# Mutating a minibinder against a Moraxella single-strand binding protein

A phenylalanine on a β-strand, with a glutamate and a lysine as its neighbours in sequence, is the landmark of this site. It belongs to a single-strand binding protein family protein from Moraxella, and the sequence used here may be just one domain of it.

Target sequence: MITMNVNLIGASSVNFTTDEGAKYDYIKLIVLLENKTGYGSTSQVFKYEVSSLELDKEFSFIEPNKVYPCELHGEFKSNGKTAEFVASKVIFKSQQAKN

Starting design, a 72-residue minibinder: GYTKKELKELAEKFKEEIEKDPSLKDEFEFDRFVVGDNFAIFSVKGGTYKNYYLIAVFDNDGEIAEVLVLPQ

In silico complex, binder last:
């Protein structure tokens, strides 16, 4: 189990089936990370492995131009040449989001 | 694929290569690592990337396929 502290700025549903019948049902997390090689922030998208139907329940409070500190719990999964972090839990910090 | 022992050996070799590299040794002071299927996750305790993870992904020939650097 890997834990990452990130600044969440958005979440979107992903729900589709390919022509070959593969099904994708999850939430994309859009986060800001420190830009260690320059100024300000960089952005990253992480897969949150829960049903896309949970989007409104978990994220409807998210507003444009606000930043929500949270802790992501998950694991890295390999696809042979790369690895991606896949979150299984999102814990918002007790304080309200700051702009 | 790799056994757990083989991955640990690859990770240790990678760590030594970073520690010898003048441009990288001050960026990454590694604490410890864990291994997955074909990757190692290092926690960074010092240097420029203090409190980050470095993830080294190995190809089937034991060479580095990808390096990720993500905050803890």
């Amino acid at each position: 189990m890997i834990t990452m502290n990130v600044n969440l700025i958005g979440a979107s549903s992903v729900n589709f089936t390919t022509d070959e019948g593969a099904k994708y049902d999850y939430i994309k997390l859009i986060v800001l990370l420190e830009n260690k090689t320059g100024y300000g922030s960089t952005s990253q998208v992480f897969k949150y492995e829960v049903s896309s139907l949970e989007l409104d329940k978990e994220f409807s409070f998210i507003e444009p131009n606000k930043v929500y500190p949270c802790e992501l719990h998950g694991e890295f999964k390999s696809n042979g040449k790369t690895a991606e972090f896949v979150a299984s839990k999102v814990i918002f910090k007790s304080q309200q989001a700051k702009n | 694929g790799y056994t757990k022992k083989e991955l640990k050996e690859l990770a240790e070799k990678f760590k030594e290569e970073i520690e010898k590299d003048p441009s990288l040794k001050d960026e990454f002071e590694f604490d410890r690592f864990v291994v997955g299927d074909n990757f190692a996750i290092f926690s960074v305790k010092g240097g420029t990337y203090k409190n980050y993870y470095l993830i080294a992904v190995f190809d089937n020939d034991g060479e580095i396929a990808e390096v990720l650097v993500l905050p803890q």

The phenylalanine is target F76, and the binder meets it with F39, I41, I55 and L70, from its second, third and fourth strands. Binder Y53 and Q72 reach the target's N-terminal strand, binder T48, Y49 and Y52 gather around target K36, and binder N38, V57 and E66 face the stretch from target S78 to T82.

All structures and outcomes here come from computation, and none has been measured in an experiment. A script chooses the mutations, always in the binder, and each mutant is compared with the parent, meaning the best design so far.

## I18→V and F39→L

I18, in the first helix, has no steady contact with the target. F39, in the second strand, lies against target F76 and S78. With both replaced, predicted binding is much stronger, and this mutant becomes the parent.

V18 remains off the interface, and L39 touches the same residues as the phenylalanine did. Binder V57 gains target G80, K81 and A83, while binder N38 loses its hydrogen bonds to target S78 and the G80 backbone. The smaller leucine may let that target loop settle closer, though this mutant alone cannot separate the two mutations.

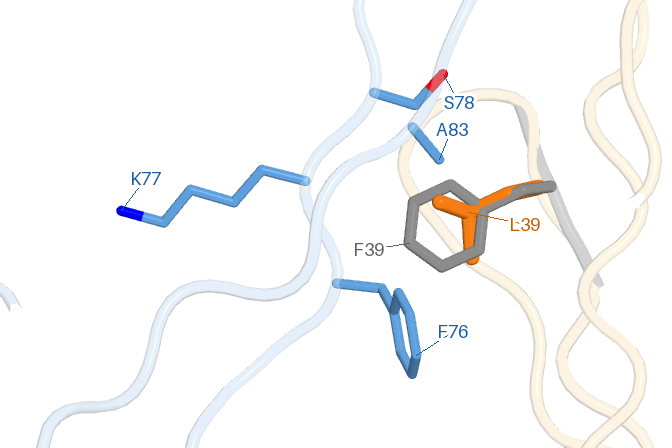
F39→L beside target F76, K77, S78 and A83, with the old side chain gray, the new one orange and the target's residues blue. In every panel, a dashed line is a polar contact in that particular model; only those that persist from model to model count as bonds in the text.

## D37→G

D37 sits in a loop and only grazes target S78. Removing its side chain leaves predicted binding about the same, so the parent stays.

G37 makes no steady contact. Binder N38 recovers its hydrogen bond to target S78, and binder V57 loses target G80 and A83. The aspartate appears to contribute little.

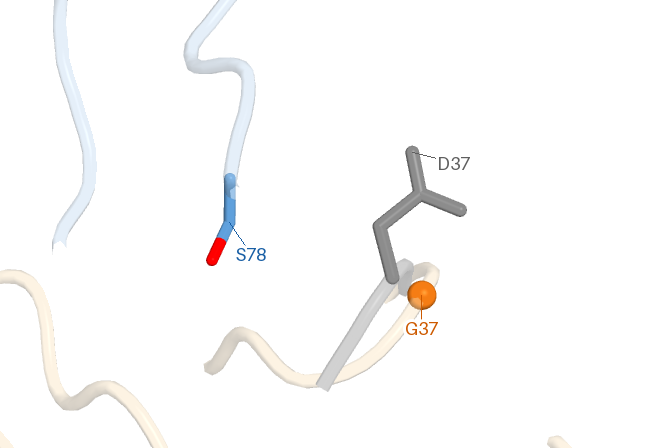
D37→G near target S78.

## Y53→F

Y53, in the third strand, rests against target I2 and M4 and forms a hydrogen bond to the backbone of target T3. Predicted binding is weaker with phenylalanine, and the tyrosine is kept.

The ring still meets I2 and M4, but the hydrogen bond is gone, and binder V57 loses target G80. Since the side chains differ only by a hydroxyl, its bond to the target backbone is the likely missing piece.

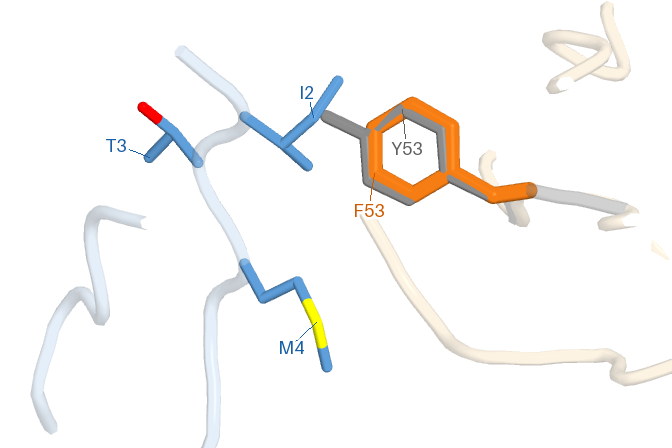
Y53→F with target I2, T3 and M4.

## L39→F

L39 contacts target F76 and S78, and this mutation restores the starting residue while leaving V18 in place. The result is much weaker predicted binding, so leucine stays.

F39 touches target A83 as well, and binder N38 regains its bonds to target S78 and G80, but binder V57 loses target G80, K81 and A83. This reversal isolates position 39 and credits the earlier gain to leucine. The aromatic ring is probably too bulky for the best fit beside F76.

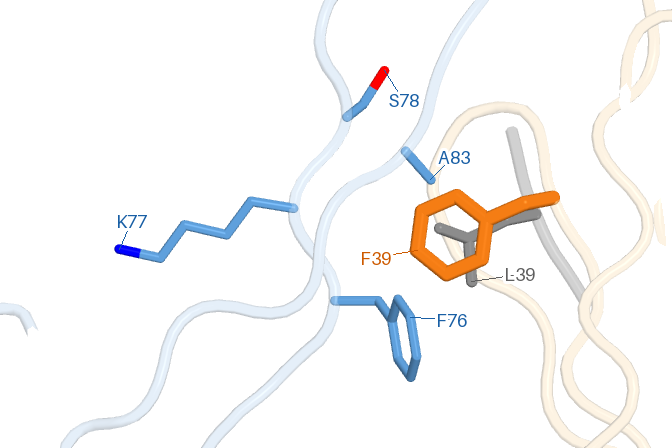
L39→F among target F76, K77, S78 and A83.

## Y49→D

Y49, a loop residue, lies against target K36. Aspartate here makes predicted binding much weaker and is not carried forward.

D49 has no steady target contact. The backbone hydrogen bond from binder T48 to target K36 also disappears, as does the contact of binder L70 with target F46. An acid might seem a natural partner for lysine, but no salt bridge forms. A ring probably serves better by offering a broad face to the lysine's long side chain.

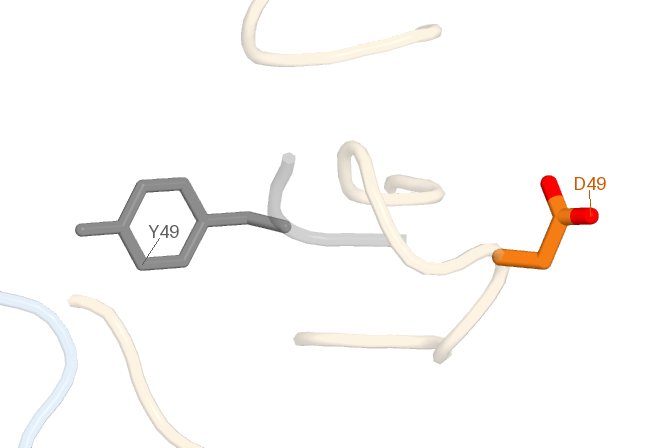
Y49→D, with the old binder laid onto the new pose and no target residue near enough to draw.

## Q72→I

Q72 ends the binder chain and hydrogen-bonds through its backbone to target N5. The isoleucine mutant has weaker predicted binding, and glutamine remains.

The bonds to N5 survive, and binder Y53 even adds a contact with target T3, so the contacts do not explain the loss. A branched, hydrophobic side chain may simply be ill-suited to this chain end.

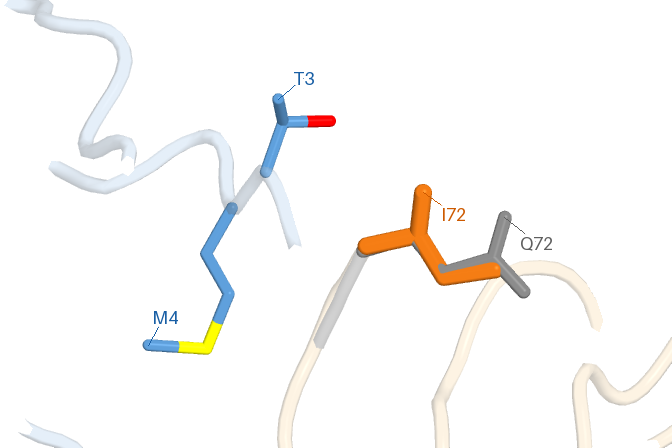
Q72→I alongside target T3 and M4.

## G36→K

Binder G36, in the first strand, makes no steady contact with the target. With lysine in its place, predicted binding is stronger, and the mutant becomes the new parent.

Binder K36 forms a salt bridge with target E75 and a hydrogen bond to the backbone of target F76. Binder N38 regains its bonds to target S78 and G80, and binder L39 reaches target A83. Meanwhile binder I41 loses target I2, and binder V57 loses target G80 and A83. The gain probably comes from a long, positive side chain reaching polar partners that glycine cannot.

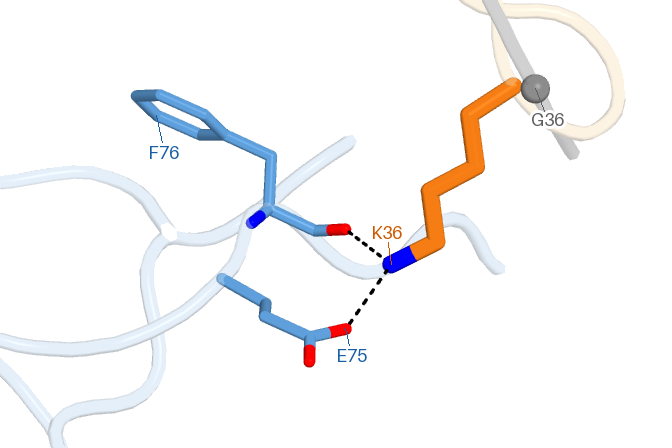
Binder G36→K next to target E75 and F76.

## I41→V

I41, in the second strand, sits against target F76. Shortening it to valine gives weaker predicted binding, so the parent is unchanged.

V41 still touches F76, but binder K36 loses its hydrogen bond to that residue's backbone. Valine is one carbon smaller, and it may support F76 less well, disturbing the nearby polar contact.

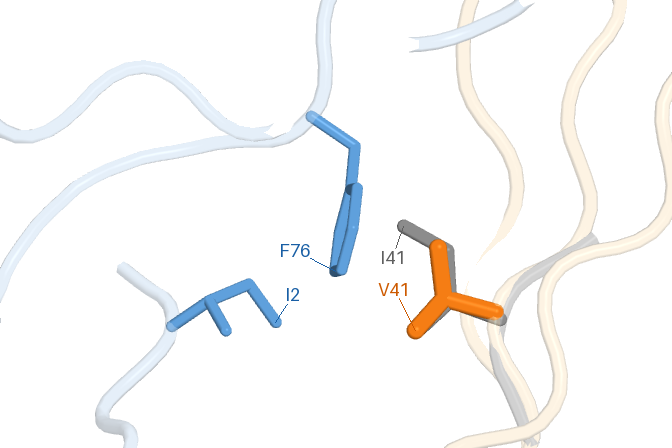
I41→V with target I2 and F76.

## Y49→H and Y53→H

Y49 leans on target K36, while Y53 contacts target I2 and bonds to the T3 backbone. Predicted binding comes out weaker for the double mutant, and both tyrosines are retained.

H49 still meets target K36 and H53 still meets target I2, but the bond to T3 is lost. That echoes Y53→F, since histidine also lacks tyrosine's far-reaching hydroxyl. The cost cannot be divided between the two positions, however.

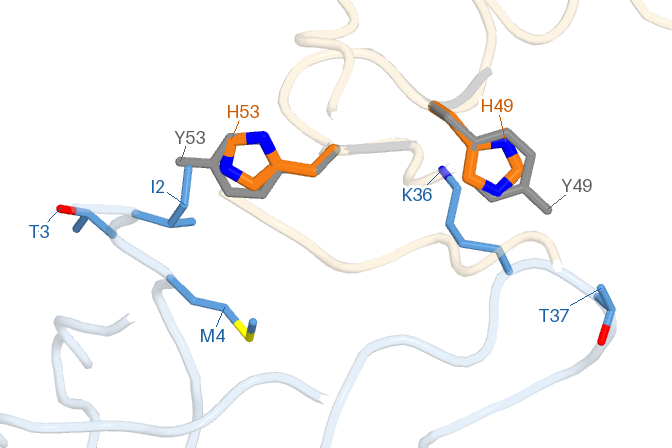
Y49→H and Y53→H with target I2, T3, M4, K36 and T37.

## K50→R

K50 is a loop residue without a steady target contact. Arginine makes no real difference to predicted binding, and lysine stays.

R50 finds no partner either. Binder Y53 picks up target T3, and binder P71 loses a contact with target M4. A swap that preserves charge at a position clear of the target would be expected to matter little.

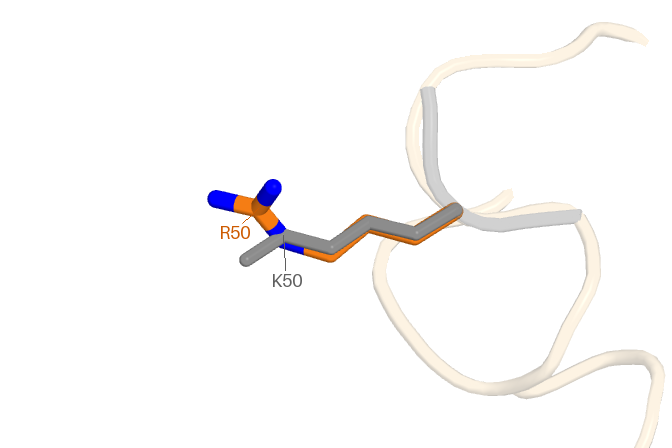
K50→R, with no target residue close enough to be drawn.

## F58→R and Q72→D

F58, in the third strand, just brushes target G80, and Q72 makes its backbone bonds to target N5. Together the mutations make predicted binding much weaker, and neither is kept.

The complex can no longer be modelled with confidence, so there are no new contacts to interpret. Arginine might disrupt the binder's own packing, or aspartate might be unwelcome beside the target's N-terminal strand. Either mutation, or both, could be responsible.

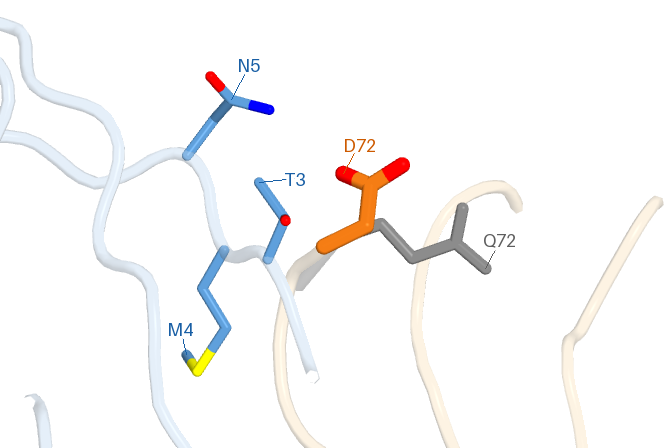
Q72→D near target T3, M4 and N5, with the mutant laid onto the parent's pose.

## E66→H

E66, in the fourth strand, touches target T82 and hydrogen-bonds to the backbone of target A83. Predicted binding is essentially unchanged with histidine, so the parent carries on.

H66 keeps the T82 contact and drops the hydrogen bond. That bond seems to add little, perhaps because water can readily replace it.

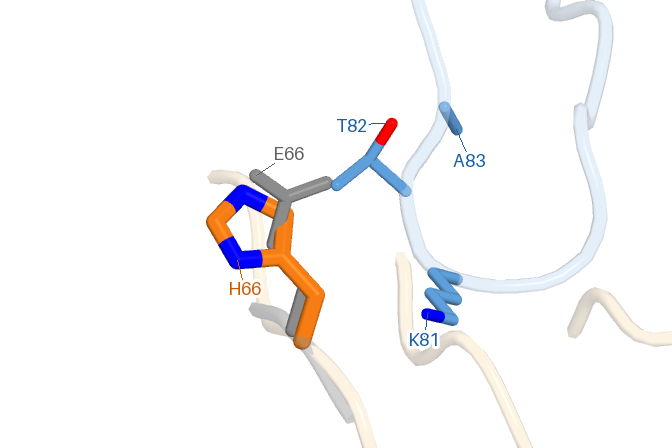
E66→H beside target K81, T82 and A83.

## I55→N and D59→S

I55, in the third strand, presses against target F76, whereas D59 lies in a loop with no steady contact. This pair yields weaker predicted binding and is set aside.

N55 still touches F76, and S59 grazes target G80. Binder L39 trades target A83 for K77, binder Y53 gains target F76, binder V57 gains target G80, and binder P71 loses target M4. Placing a polar amide against an aromatic ring, away from water, is a plausible cost, but D59→S may share in the loss.

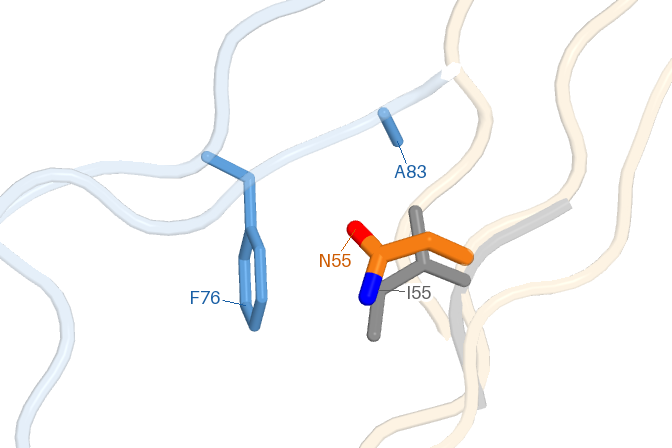
I55→N with target F76 and A83.

## V57→F

V57, further along the third strand, contacts target K81 and T82. Phenylalanine leaves predicted binding much weaker, and valine is kept.

F57 touches target S78 and K81 but not T82. Binder N38 loses its bonds to target S78 and G80, and binder Y52 loses its bond to target E34. New contacts from binder L39 to target K77 and binder Y53 to target F76 do not compensate. The large ring probably crowds the target loop and shifts the whole interface.

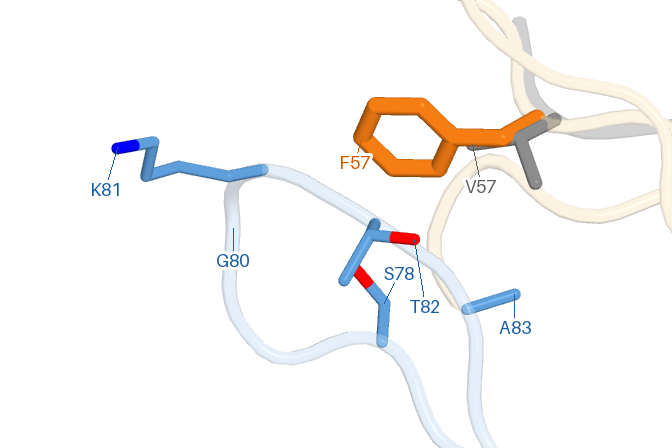
V57→F among target S78, G80, K81, T82 and A83.

## P71→Y

P71, in the fourth strand, nestles against target M4 and L33. Predicted binding is much weaker for the tyrosine mutant, which is discarded.

No reliable arrangement of the complex emerges. Proline is compact and restrains the backbone, here between binder L70 and Q72, both of which contact the target. Losing that particular shape or restraint could unsettle the whole segment.

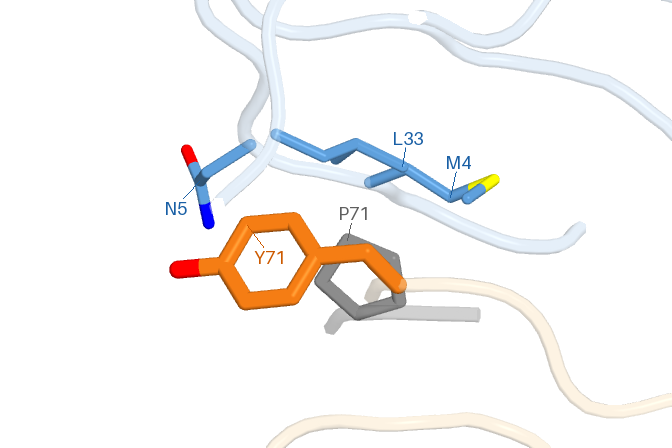
P71→Y by target M4, N5 and L33.

## Y52→Q and Y53→N

Y52, in the third strand, hydrogen-bonds to target E34 and lies against target K36. Its neighbour Y53 touches target I2 and bonds to the T3 backbone. Replacing both gives much weaker predicted binding, so the tyrosines stay.

Q52 keeps target K36 but loses E34, and N53 loses T3 and scarcely reaches I2. The bonds from binder N38 to target G80 and from binder T48 to target K36 also vanish. Amides can form hydrogen bonds, but these seem to lack the reach and surface of the tyrosines. Their separate effects are unresolved.

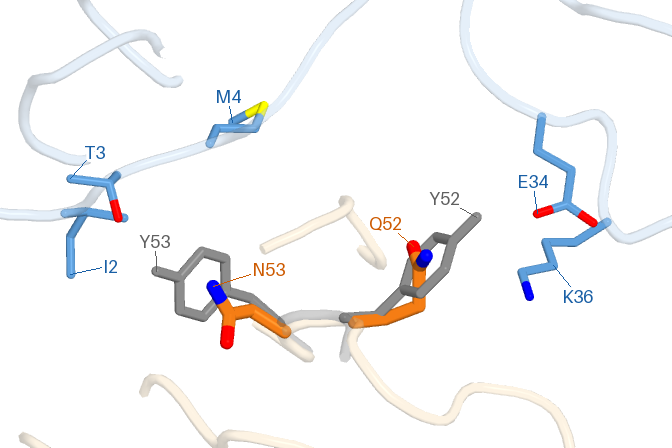
Y52→Q and Y53→N with target I2, T3, M4, E34 and K36.

## P71→V

Here P71, the partner of target M4 and L33, gives way to a hydrophobic residue of similar size. Predicted binding is again much weaker, and proline remains.

As with tyrosine, the binder cannot be placed confidently on the target. Bulk alone therefore cannot explain both results. Proline's ring shape or its hold on the backbone is the likelier requirement.

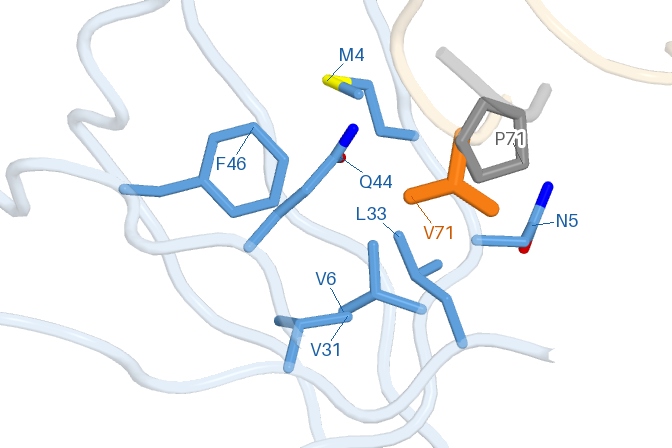
P71→V with surrounding target residues, including M4, N5, L33 and F46.

## I41→M

I41, which rests on target F76, is exchanged for a longer, unbranched side chain. The mutant shows much weaker predicted binding and is not adopted.

M41 keeps the F76 contact, and binder L68 joins it there. However, binder K36 loses its bond to the target F76 backbone, and binder Y52 loses its bond to target E34. Valine disrupts the same F76 bond, suggesting that this position needs both the size and the branched shape of isoleucine.

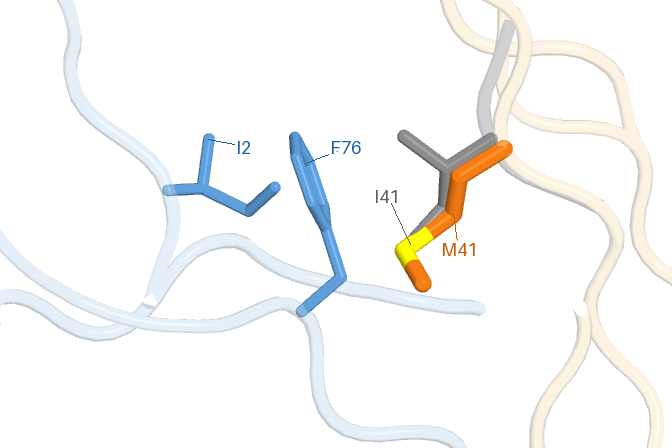
I41→M beside target I2 and F76.

## I55→V

I55 contacts target F76, and this time it is changed alone. Predicted binding is stronger with valine, and this mutant becomes the parent.

V55 keeps the contact, and binder Y53 now touches F76 too. Trimming a carbon while staying hydrophobic may let the ring sit more comfortably. The Y53 contact also appears in the I55→N double mutant and in V57→F, both with weaker predicted binding, so it is not sufficient by itself.

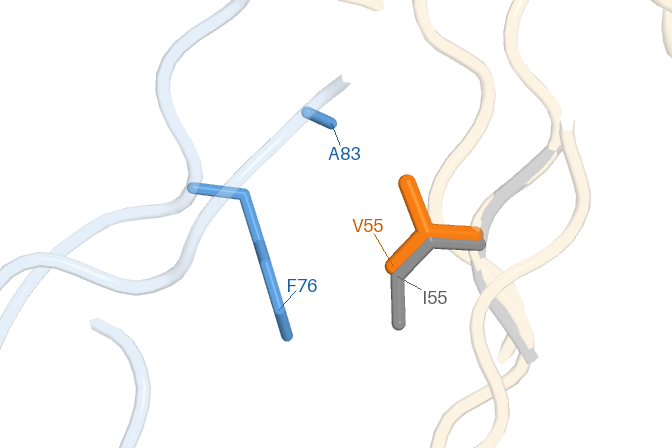
I55→V next to target F76 and A83.

## The resulting design

The I55→V mutant is the best design overall, and it also carries I18→V, G36→K and F39→L. Its predicted binding is much stronger than that of the starting design, and its interface is modelled with confidence.

Final sequence: GYTKKELKELAEKFKEEVEKDPSLKDEFEFDRFVVKDNLAIFSVKGGTYKNYYLVAVFDNDGEIAEVLVLPQ

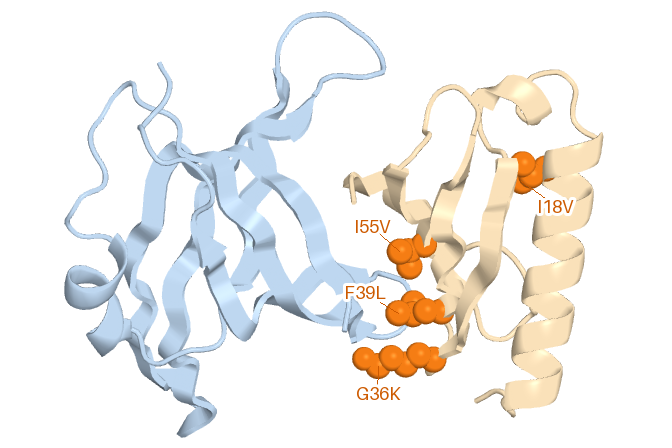
The whole final complex, with the target pale blue, the binder pale orange and the side chains that differ from the start as orange spheres.

## What this target wants from a binder

The predictions favor closely fitted aliphatic side chains around target F76: leucine at binder position 39, isoleucine at 41 and valine at 55. Smaller is not always better, since the trim that helps at 55 hurts at 41. Binder L70 completes this cluster and also reaches target M4 and F46, though it is never mutated.

Around that centre, the predictions favor lysine at binder position 36 to pair with target E75, and tyrosine at 53 to bond to the target T3 backbone. They support a ring at 49 against target K36, a small side chain at 57 by target K81 and T82, and proline at 71 against target M4 and L33. Glutamine is preferred to isoleucine at 72, where the backbone bonds to target N5. Binder Y52 links target E34 and K36, but is tested only together with Y53. Binder positions 37, 50 and 66 tolerate the substitutions tried.

The changes to avoid, on these predictions, are phenylalanine at binder position 39 or 57, methionine or valine at 41, aspartate at 49, loss of the hydroxyl at 53 and replacement of P71.